The target was a transcriptional regulator from Alphaproteobacteria.

Target sequence: MEISRSQCPIATSLETIGDRWTLVLVRDLLAGKRKYSDFLDSPERITTSTLADRLNRMEQAGLVRKRAYQERPKRFEYTLTEKGEALLPTLQEICRWANHYMPETWKPPDWFMTRKPA

Starting antibody Fv, numbered sequentially along each chain: VH: EVQLLESGPELVRLGASVKVSCKASGYTLKNAANYWVKQSHGKSLEWIGYITPYDGRTSYNQKFKGKATLTVDKSSSTAFMHLNSLTSEDSAVYYCARLYREPDTDRIIFYWGQGTSVTVSS VL: DIVMTQAAPSVPVTPGESVSISCRSSKSFSDIFYGNPIYWFLQRPGQSPQLLIYRLSERSSGVPDRFSGSGSGTAFTLRISKVEAEDVGVYYCMQYLQLPRTFGGGTKLDVK

Folding the sequences together gives this model.
């Protein structure tokens, strides 16, 4: 993982979460998705190759952990770490900003917007 | 009063083009995404696509890529749909619509234009 | 694309009675994050569509409480209690989850 371009916390965070997919996958994980097929079913239509790459990057960044639940063929479930779950308030604020300025965006469910950080 | 006013009926010849306009009155719709919907006579509604006036981004139903081009003029709060290479299959009523989310209640309102009849003649 | 199917092209009803209009989707909407993205529109004769119900069961502004939506998975219902003469028209379901947005084929409410 590359060192950030500066010590700015915004710039540094973007090296980990600044792509089109990482925060979408955090959203899905917060919603209870765990398995590869669950993530592929999301409406953004992530490809298999992108999903594999992003989950690996997220694991290396300490956002998720994986656990094998089947060995032949080997398959994994994913869960958020404490570090990954700490992104919840960030996602909630992104949703508030987006819903205000881009009214065509969905309103997130009440359980998501009222959920408290652990 | 909030309204979407579309341009009037069009009678156009086979192979020609037409440009339908949709003007939003009222400040509340100025930045709302503008949807376009086709309704052939006696048939269901088909979503064509939308354009976001705040950044000009578009999303098209794949069925209408190459057929429809969506643009916006921010200064006049007017969205446009250009249909090219018209065939008889393009004869329909075309609606514009804008989704509005009330800031205080989060209720959704869908404002619709009155529809623009396009008739393609041979 | 998600296909929305309204199997009944029309439903006859007598004023004062209740009626249900069915809609089915080709994809299950059981994702707990997005809510249920089913919208219902009414198009009265000679008029533009108007939104009745959004997010499965939420009524749009000014819509009477005799209109209600329900359903889960792939099966959805718009119920109209105590039908009035003004309720005549074609009712469309729509999914607002995935691009492109897609409508059902419509169900005409034939008020006798």
């Amino acid at each position: 993982m590359e060192i950030s371009r500066s010590q700015c916390p915004i710039a540094t965070s973007l090296e980990t979460i600044g792509d089109r997919w990482t925060l979408v996958l955090v959203r899905d994980l917060l919603a209870g998705k765990r398995k590869y097929s669950d993530f592929l079913d999301s409406p953004e239509r992530i490809t298999t190759s992108t999903l594999a790459d992003r989950l690996n990057r997220m694991e290396q960044a300490g956002l998720v952990r994986k656990r094998a639940y089947q060995e032949r063929p080997k398959r994994f479930e994913y869960t958020l770490t404490e570090k990954g779950e700490a992104l919840l308030p960030t996602l909630q604020e992104i949703c508030r900003w987006a819903n205000h300025y881009m009214p065509e965006t969905w309103k997130p469910p009440d359980w998501f917007m009222t959920r408290k950080p652990a | 009063e909030v309204q979407l006013l579309e341009s009037g009926p069009e009678l156009v010849r086979l192979g020609a083009s037409v440009k339908v306009s949709c003007k939003a009155s009222g400040y509340t719709l100025k930045n709302a995404a503008n949807y376009w919907v086709k309704q052939s006579h006696g048939k269901s509604l088909e979503w064509i696509g939308y354009i976001t006036p705040y950044d000009g981004r578009t999303s098209y139903n794949q069925k209408f890529k190459g057929k429809a081009t969506l643009t916006v003029d921010k200064s006049s709060s007017t969205a446009f749909m250009h249909l090219n290479s018209l065939t008889s299959e393009d004869s329909a009523v075309y609606y514009c619509a804008r989704l509005y989310r009330e800031p205080d209640t989060d209720r959704i309102i869908f404002y619709w234009g009155q529809g623009t009849s396009v008739t393609v003649s041979s | 694309d998600i296909v929305m199917t309204q199997a009944a092209p029309s439903v006859p009803v007598t004023p004062g009675e209740s009626v249900s209009i069915s809609c089915r989707s080709s994809k299950s909407f059981s994702d707990i994050f997005y809510g249920n993205p089913i919208y219902w529109f009414l198009q009265r004769p000679g008029q533009s569509p108007q939104l009745l119900i959004y997010r499965l069961s939420e009524r749009s502004s000014g819509v009477p409480d005799r209109f209600s939506g329900s359903g889960s998975g792939t099966a959805f219902t718009l119920r109209i209690s105590k039908v009035e003469a003004e309720d005549v028209g074609v009712y469309y379901c729509m999914q607002y989850l995935q691009l492109p947005r897609t409508f059902g084929g419509g169900t005409k409410l034939d008020v006798k």

Every structure here was computed, and each shift in binding reflects how a model judged that variant's predicted interface, not a measurement.

## Step 1: VL Phe33

Changing VL phenylalanine 33 to methionine was predicted to be tolerated. In the parent, the best design so far, this CDR-L1 ring lay against the target's Arg27, Ala31, Pro109, Trp111 and Phe112. Methionine touched the same residues, suggesting that a long, flexible, nonpolar chain could stand in for the ring. With no gain, the parent was kept.

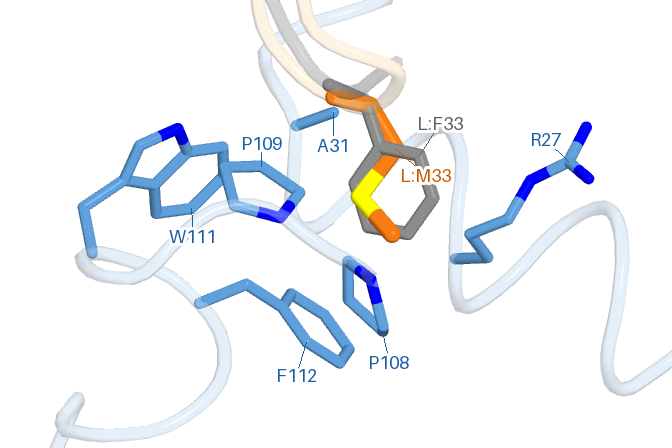
VL phenylalanine 33 (gray) to methionine (orange), with target residues including Arg27, Pro109, Trp111 and Phe112 in blue. Throughout, dashed lines are the polar contacts of just the one model drawn; some don't hold up in repeat predictions, and the text doesn't count them.

## Step 2: VL Asp31

A change of VL aspartate 31 to asparagine came out neutral in the prediction. The neutral amide gave up this CDR-L1 position's salt bridge to target Lys33, while VL Lys27 gained one with target Asp41, perhaps offsetting the loss. Aspartate stayed.

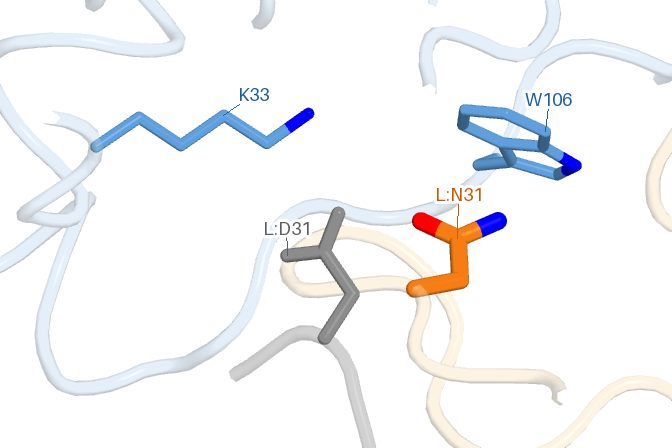
VL aspartate 31 to asparagine, with target Lys33 and Trp106.

## Step 3: VH Tyr54, VL Lys27 and Phe33

Together, VH tyrosine 54 to isoleucine, VL lysine 27 to histidine and VL phenylalanine 33 to asparagine were predicted to be damaging. In the parent, VH Tyr54 in CDR-H2 had touched target Met102 and hydrogen-bonded to Glu104, while VL Lys27 had bonded to the backbone of target Asp41. Isoleucine lacks a hydroxyl, histidine has less reach, and asparagine seemed ill suited to Phe33's largely nonpolar surroundings. The variant could not be placed reliably, so the cause remained open, and it was dropped.

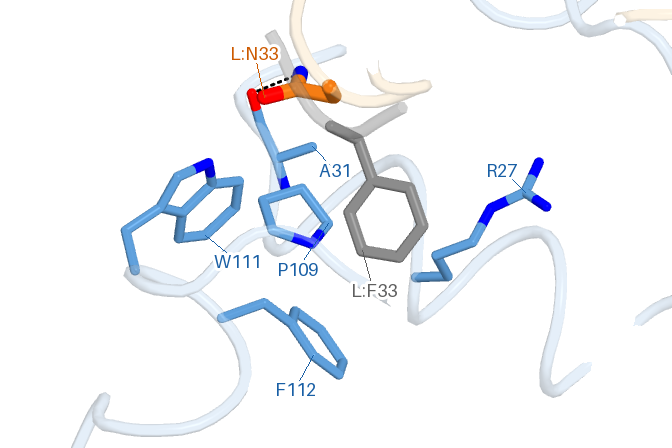
VL phenylalanine 33 to asparagine, with target Arg27, Ala31, Pro109, Trp111 and Phe112.

## Step 4: VL Phe33

VL phenylalanine 33 to tyrosine was predicted to be tolerated. The new ring kept target Arg27, Ala31 and Pro109 but lost Trp111 and Phe112, so part of this patch apparently sufficed. The parent stood.

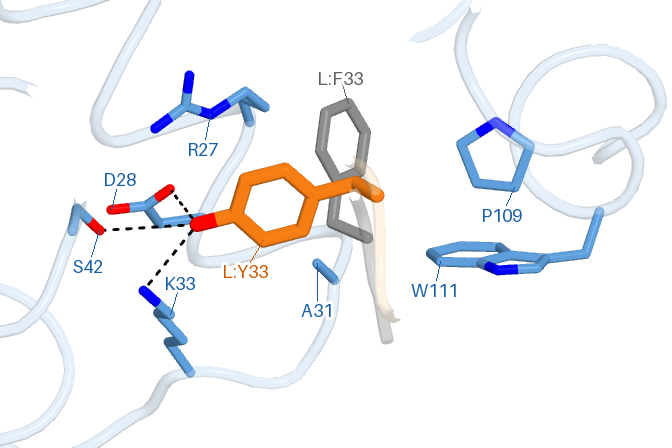
VL phenylalanine 33 to tyrosine, with target Arg27, Ala31, Pro109 and Trp111.

## Step 5: VH Arg101, VL Phe33 and Tyr34

Combining VH arginine 101 to tyrosine, VL phenylalanine 33 to threonine and VL tyrosine 34 to lysine was predicted to be severely damaging. From CDR-H3, Arg101 had hydrogen-bonded to the backbone of target Pro103 and Thr105, and VL Tyr34 had rested against target Pro43 and Trp106. Removing that hydrogen-bond donor and both CDR-L1 rings plausibly undermined both chains' contacts, though no trustworthy complex emerged to confirm it. None of the changes was kept.

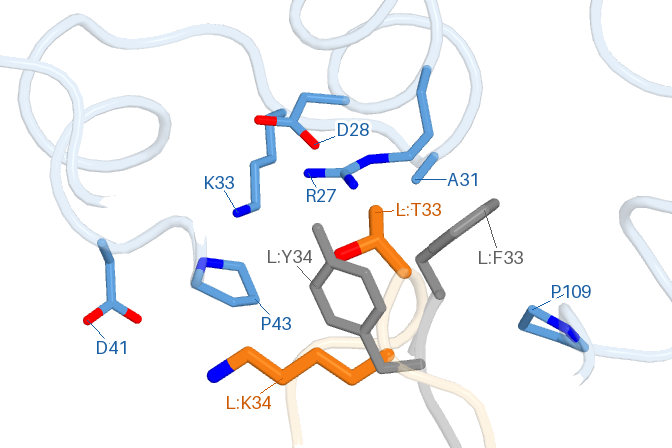
VL phenylalanine 33 to threonine and tyrosine 34 to lysine, with target Arg27, Ala31, Pro43 and Pro109.

## Step 6: VH Asn31

VH asparagine 31 to tyrosine was predicted to be advantageous. The asparagine, in CDR-H1, had made no lasting contact, whereas tyrosine reached target Tyr101 and Pro103, whose rings make good partners for an aromatic side chain. Nearby, VH Arg57 took over from VH Tyr54, lying against target Met102 and forming a salt bridge with Glu104. Both the new packing and this rearrangement may have helped. The variant became the parent.

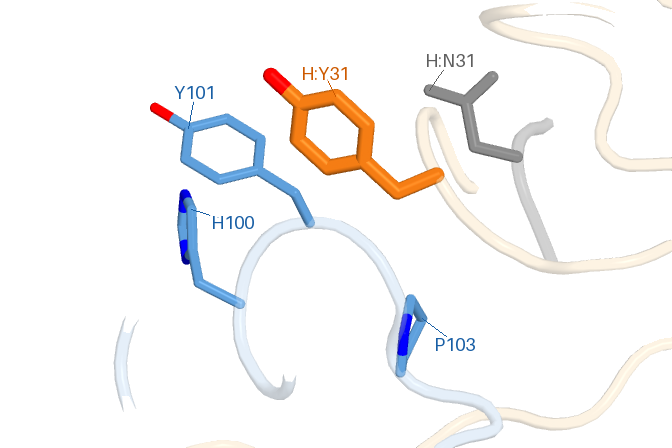
VH asparagine 31 to tyrosine, with target His100, Tyr101 and Pro103.

## Step 7: VH Tyr31, VL Tyr96 and Leu99

The prediction for VH tyrosine 31 to lysine, VL tyrosine 96 to alanine and VL leucine 99 to glutamate was that they were jointly damaging. Lysine lost target Tyr101 and only grazed Pro103. In CDR-L3, alanine gave up the ring's packing against target Trp106 and its hydrogen bond to the Glu104 backbone. The main chain at VL 96 and 99 still bonded to target Trp106 and Arg45, respectively. Lost aromatic packing was a plausible cause, though no change was isolated. The parent remained.

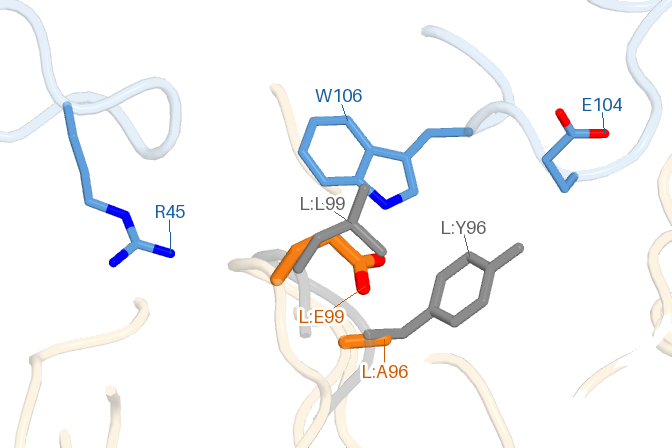
VL tyrosine 96 to alanine and leucine 99 to glutamate, with target Arg45, Glu104 and Trp106.

## Step 8: VL Phe33

VL phenylalanine 33 to glutamine was predicted to be damaging. In this parent, the ring had contacted target Arg27, Pro108, Pro109, Trp111 and Phe112. Glutamine left them all, instead touching Ala31 and hydrogen-bonding to Asp28, and VH Arg57 lost its hold on target Met102 and Glu104. The new polar bond apparently could not repay those losses, so phenylalanine stayed.

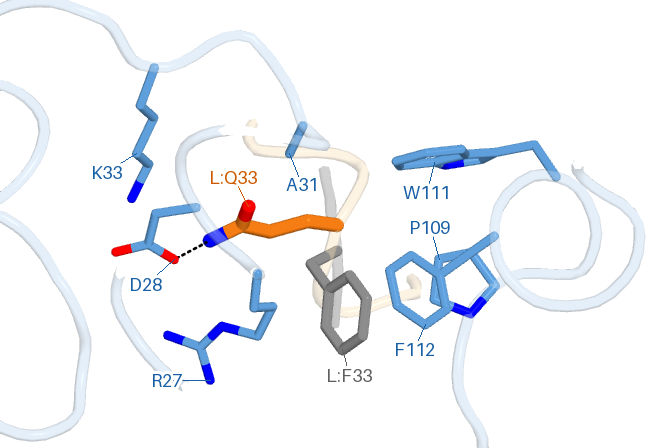
VL phenylalanine 33 to glutamine, with target Asp28, Ala31, Pro109, Trp111 and Phe112.

## Step 9: VH Tyr31, VL Tyr96 and Leu99

As a set, VH tyrosine 31 to arginine, VL tyrosine 96 to histidine and VL leucine 99 to isoleucine were predicted to be tolerated. Arginine traded target Tyr101 and Pro103 for packing and hydrogen bonds with His100. Histidine and isoleucine kept only the main-chain bonds to target Trp106 and Arg45. Elsewhere, VH Tyr50 and Arg101 gained packing, while VH Asp106 lost its salt bridge to target Lys107. Gains and losses may have balanced, and the parent was retained.

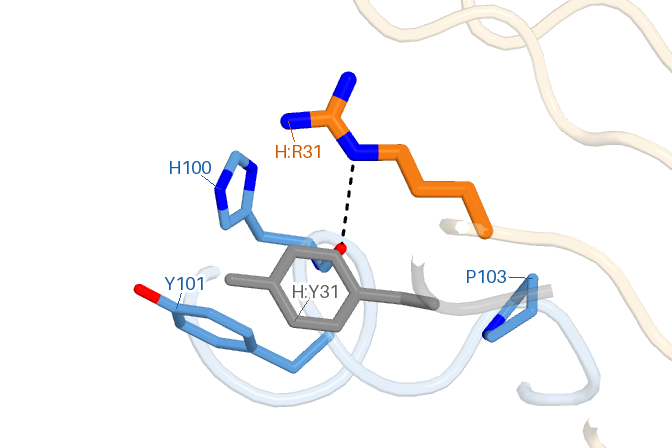
VH tyrosine 31 to arginine, with target His100, Tyr101 and Pro103.

## Step 10: VL Pro37, Ser60 and Tyr96

In VL, proline 37 to asparagine, serine 60 to alanine and tyrosine 96 to phenylalanine were together predicted to be strongly advantageous. Asn37 in CDR-L1 met target Trp106, which the proline had not engaged. Phe96 lacked the hydroxyl that could bond to the backbone of target Glu104, but lay against both Glu104 and Trp106. Position 60, in CDR-L2, stayed clear of the target throughout.

VH Tyr31, Tyr50 and Arg101 also gained packing with target His100, Glu104 and Asn99, respectively, although the salt bridge to target Lys107 disappeared. A closer fit around target Trp106 might explain the gain, but no single change could be credited. All three entered the new parent.

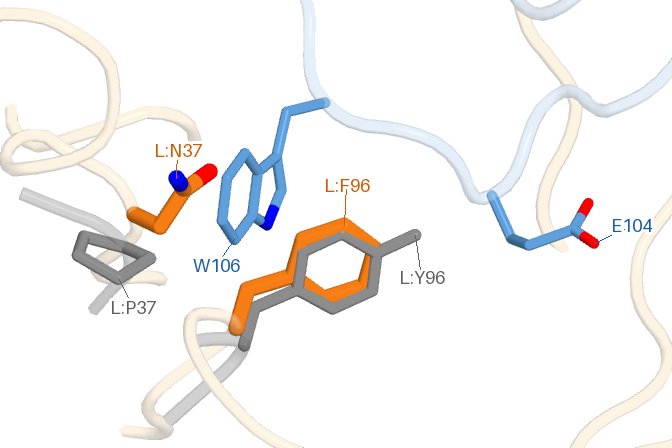
VL tyrosine 96 to phenylalanine and proline 37 to asparagine, with target Glu104 and Trp106.

## Step 11: VL Phe33

Changing VL phenylalanine 33 to leucine was predicted to be damaging. Leucine kept target Arg27 and Trp111 and picked up Ala31, but lost Trp106, Pro108, Pro109 and Phe112. Being nonpolar was apparently not enough. Methionine and tyrosine, tolerated in an earlier parent, had both reached Pro109, while glutamine and leucine did not, suggesting that reach and shape mattered. Phenylalanine was kept.

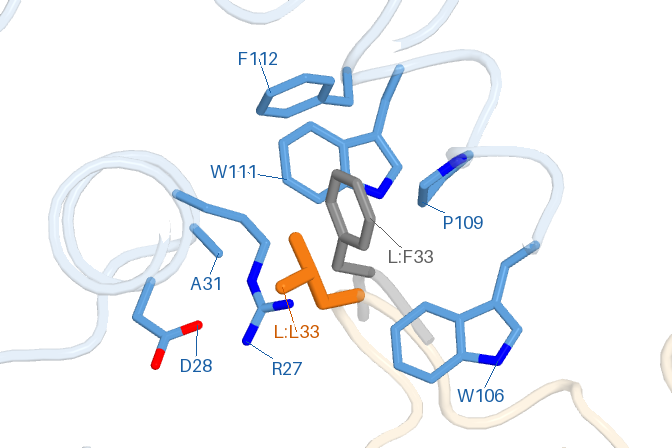
VL phenylalanine 33 to leucine, with target Arg27, Trp106, Pro109, Trp111 and Phe112.

## Step 12: VH Tyr100, VL Tyr34 and Gln98

VH tyrosine 100 to tryptophan, VL tyrosine 34 to tryptophan and VL glutamine 98 to aspartate were predicted to be highly damaging in combination. VH Tyr100 in CDR-H3 had only brushed target Pro103. VL Tyr34, however, had nestled among target Arg27, Pro43 and Trp106 and hydrogen-bonded to Lys33, while VL Gln98 had bonded to the Pro43 backbone. Tryptophan may have been too bulky, and aspartate cannot donate such a bond, but the modelled complex was too uncertain to tell. The set was discarded.

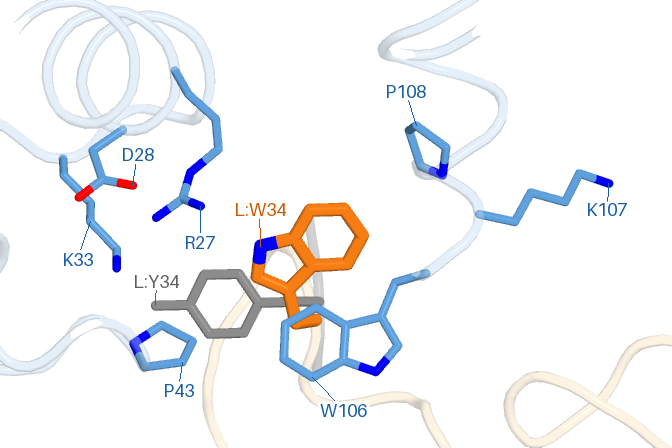
VL tyrosine 34 to tryptophan, with target Arg27, Lys33, Pro43 and Trp106.

## Step 13: VH Tyr50 and Tyr100, VL Asn37

With VH tyrosine 50 to glutamate, VH tyrosine 100 to histidine and VL asparagine 37 to leucine, the predicted effect was severely damaging. VH Tyr50 in CDR-H2 had lain against target Glu104, so glutamate risked charge repulsion there. Leucine also altered a partner of target Trp106. Without a dependable structure these remained guesses, and the parent stood.

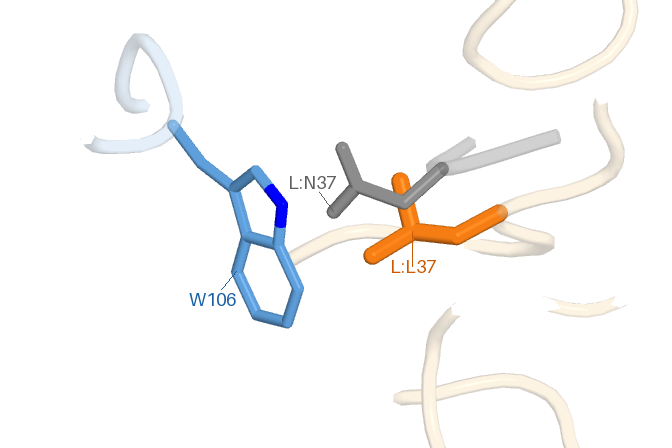
VL asparagine 37 to leucine, with target Trp106.

## Step 14: VH Arg57

VH arginine 57 to lysine was predicted to be damaging. Despite keeping the charge, lysine held neither target Met102 nor the salt bridge to Glu104. VH Tyr31 and Tyr50 lost packing too, which a restored salt bridge to target Lys107 did not make up for. Arginine's longer reach and flat guanidinium group probably suited this spot better, and it stayed.

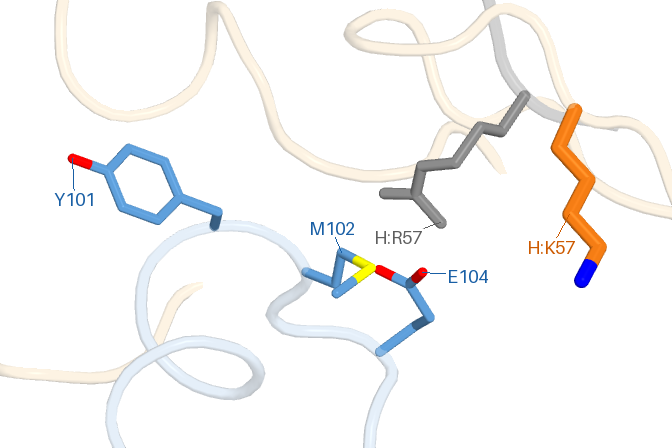
VH arginine 57 to lysine, with target Tyr101, Met102 and Glu104.

## Step 15: VH Tyr100

VH tyrosine 100 to asparagine was predicted to be tolerated. Both side chains only skimmed target Pro103, so the ring seemed to contribute little. The parent was unchanged.

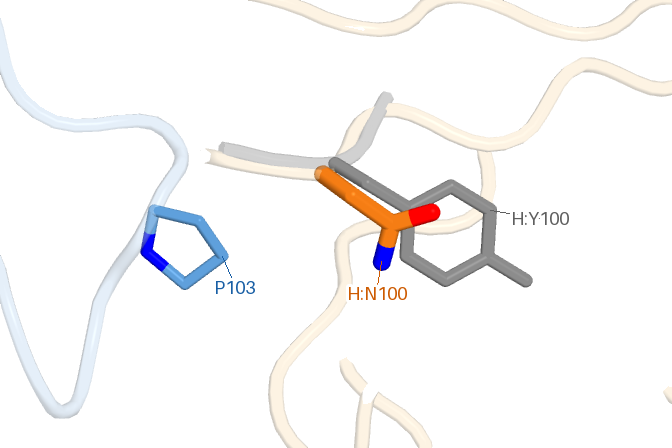
VH tyrosine 100 to asparagine, with target Pro103.

## The design and its target

The best design came from step 10, carrying VH Tyr31 and VL Asn37, Ala60 and Phe96. It was predicted to bind far better than the start, with moderate confidence in the modelled interface.

Final sequence: VH: EVQLLESGPELVRLGASVKVSCKASGYTLKYAANYWVKQSHGKSLEWIGYITPYDGRTSYNQKFKGKATLTVDKSSSTAFMHLNSLTSEDSAVYYCARLYREPDTDRIIFYWGQGTSVTVSS VL: DIVMTQAAPSVPVTPGESVSISCRSSKSFSDIFYGNNIYWFLQRPGQSPQLLIYRLSERASGVPDRFSGSGSGTAFTLRISKVEAEDVGVYYCMQFLQLPRTFGGGTKLDVK

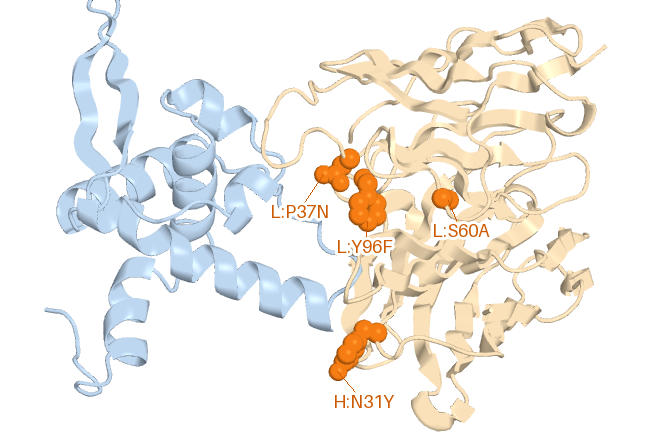
The whole final complex, with the target pale blue, the binder pale orange and side chains differing from the start as orange spheres.

The predictions favored broad packing along the target from His100 to Phe112. On VH, that meant tyrosine at 31 against target His100, Tyr101 and Pro103, and arginine at 57 for Met102 and Glu104, supported by Tyr50 and the backbone bonds from Arg101. On VL, they favored a large, mostly nonpolar side chain at 33, such as phenylalanine, reaching target Pro109. Tyr34, Asn37, Phe96 and Leu97 surrounded target Trp106, although their separate contributions were not isolated.

The predictions left room for variation at VH 100 and at the salt bridges to target Lys33 and Lys107. They argued against glutamine or leucine at VL 33, lysine at VH 57, and stripping several well-packed aromatic rings at once.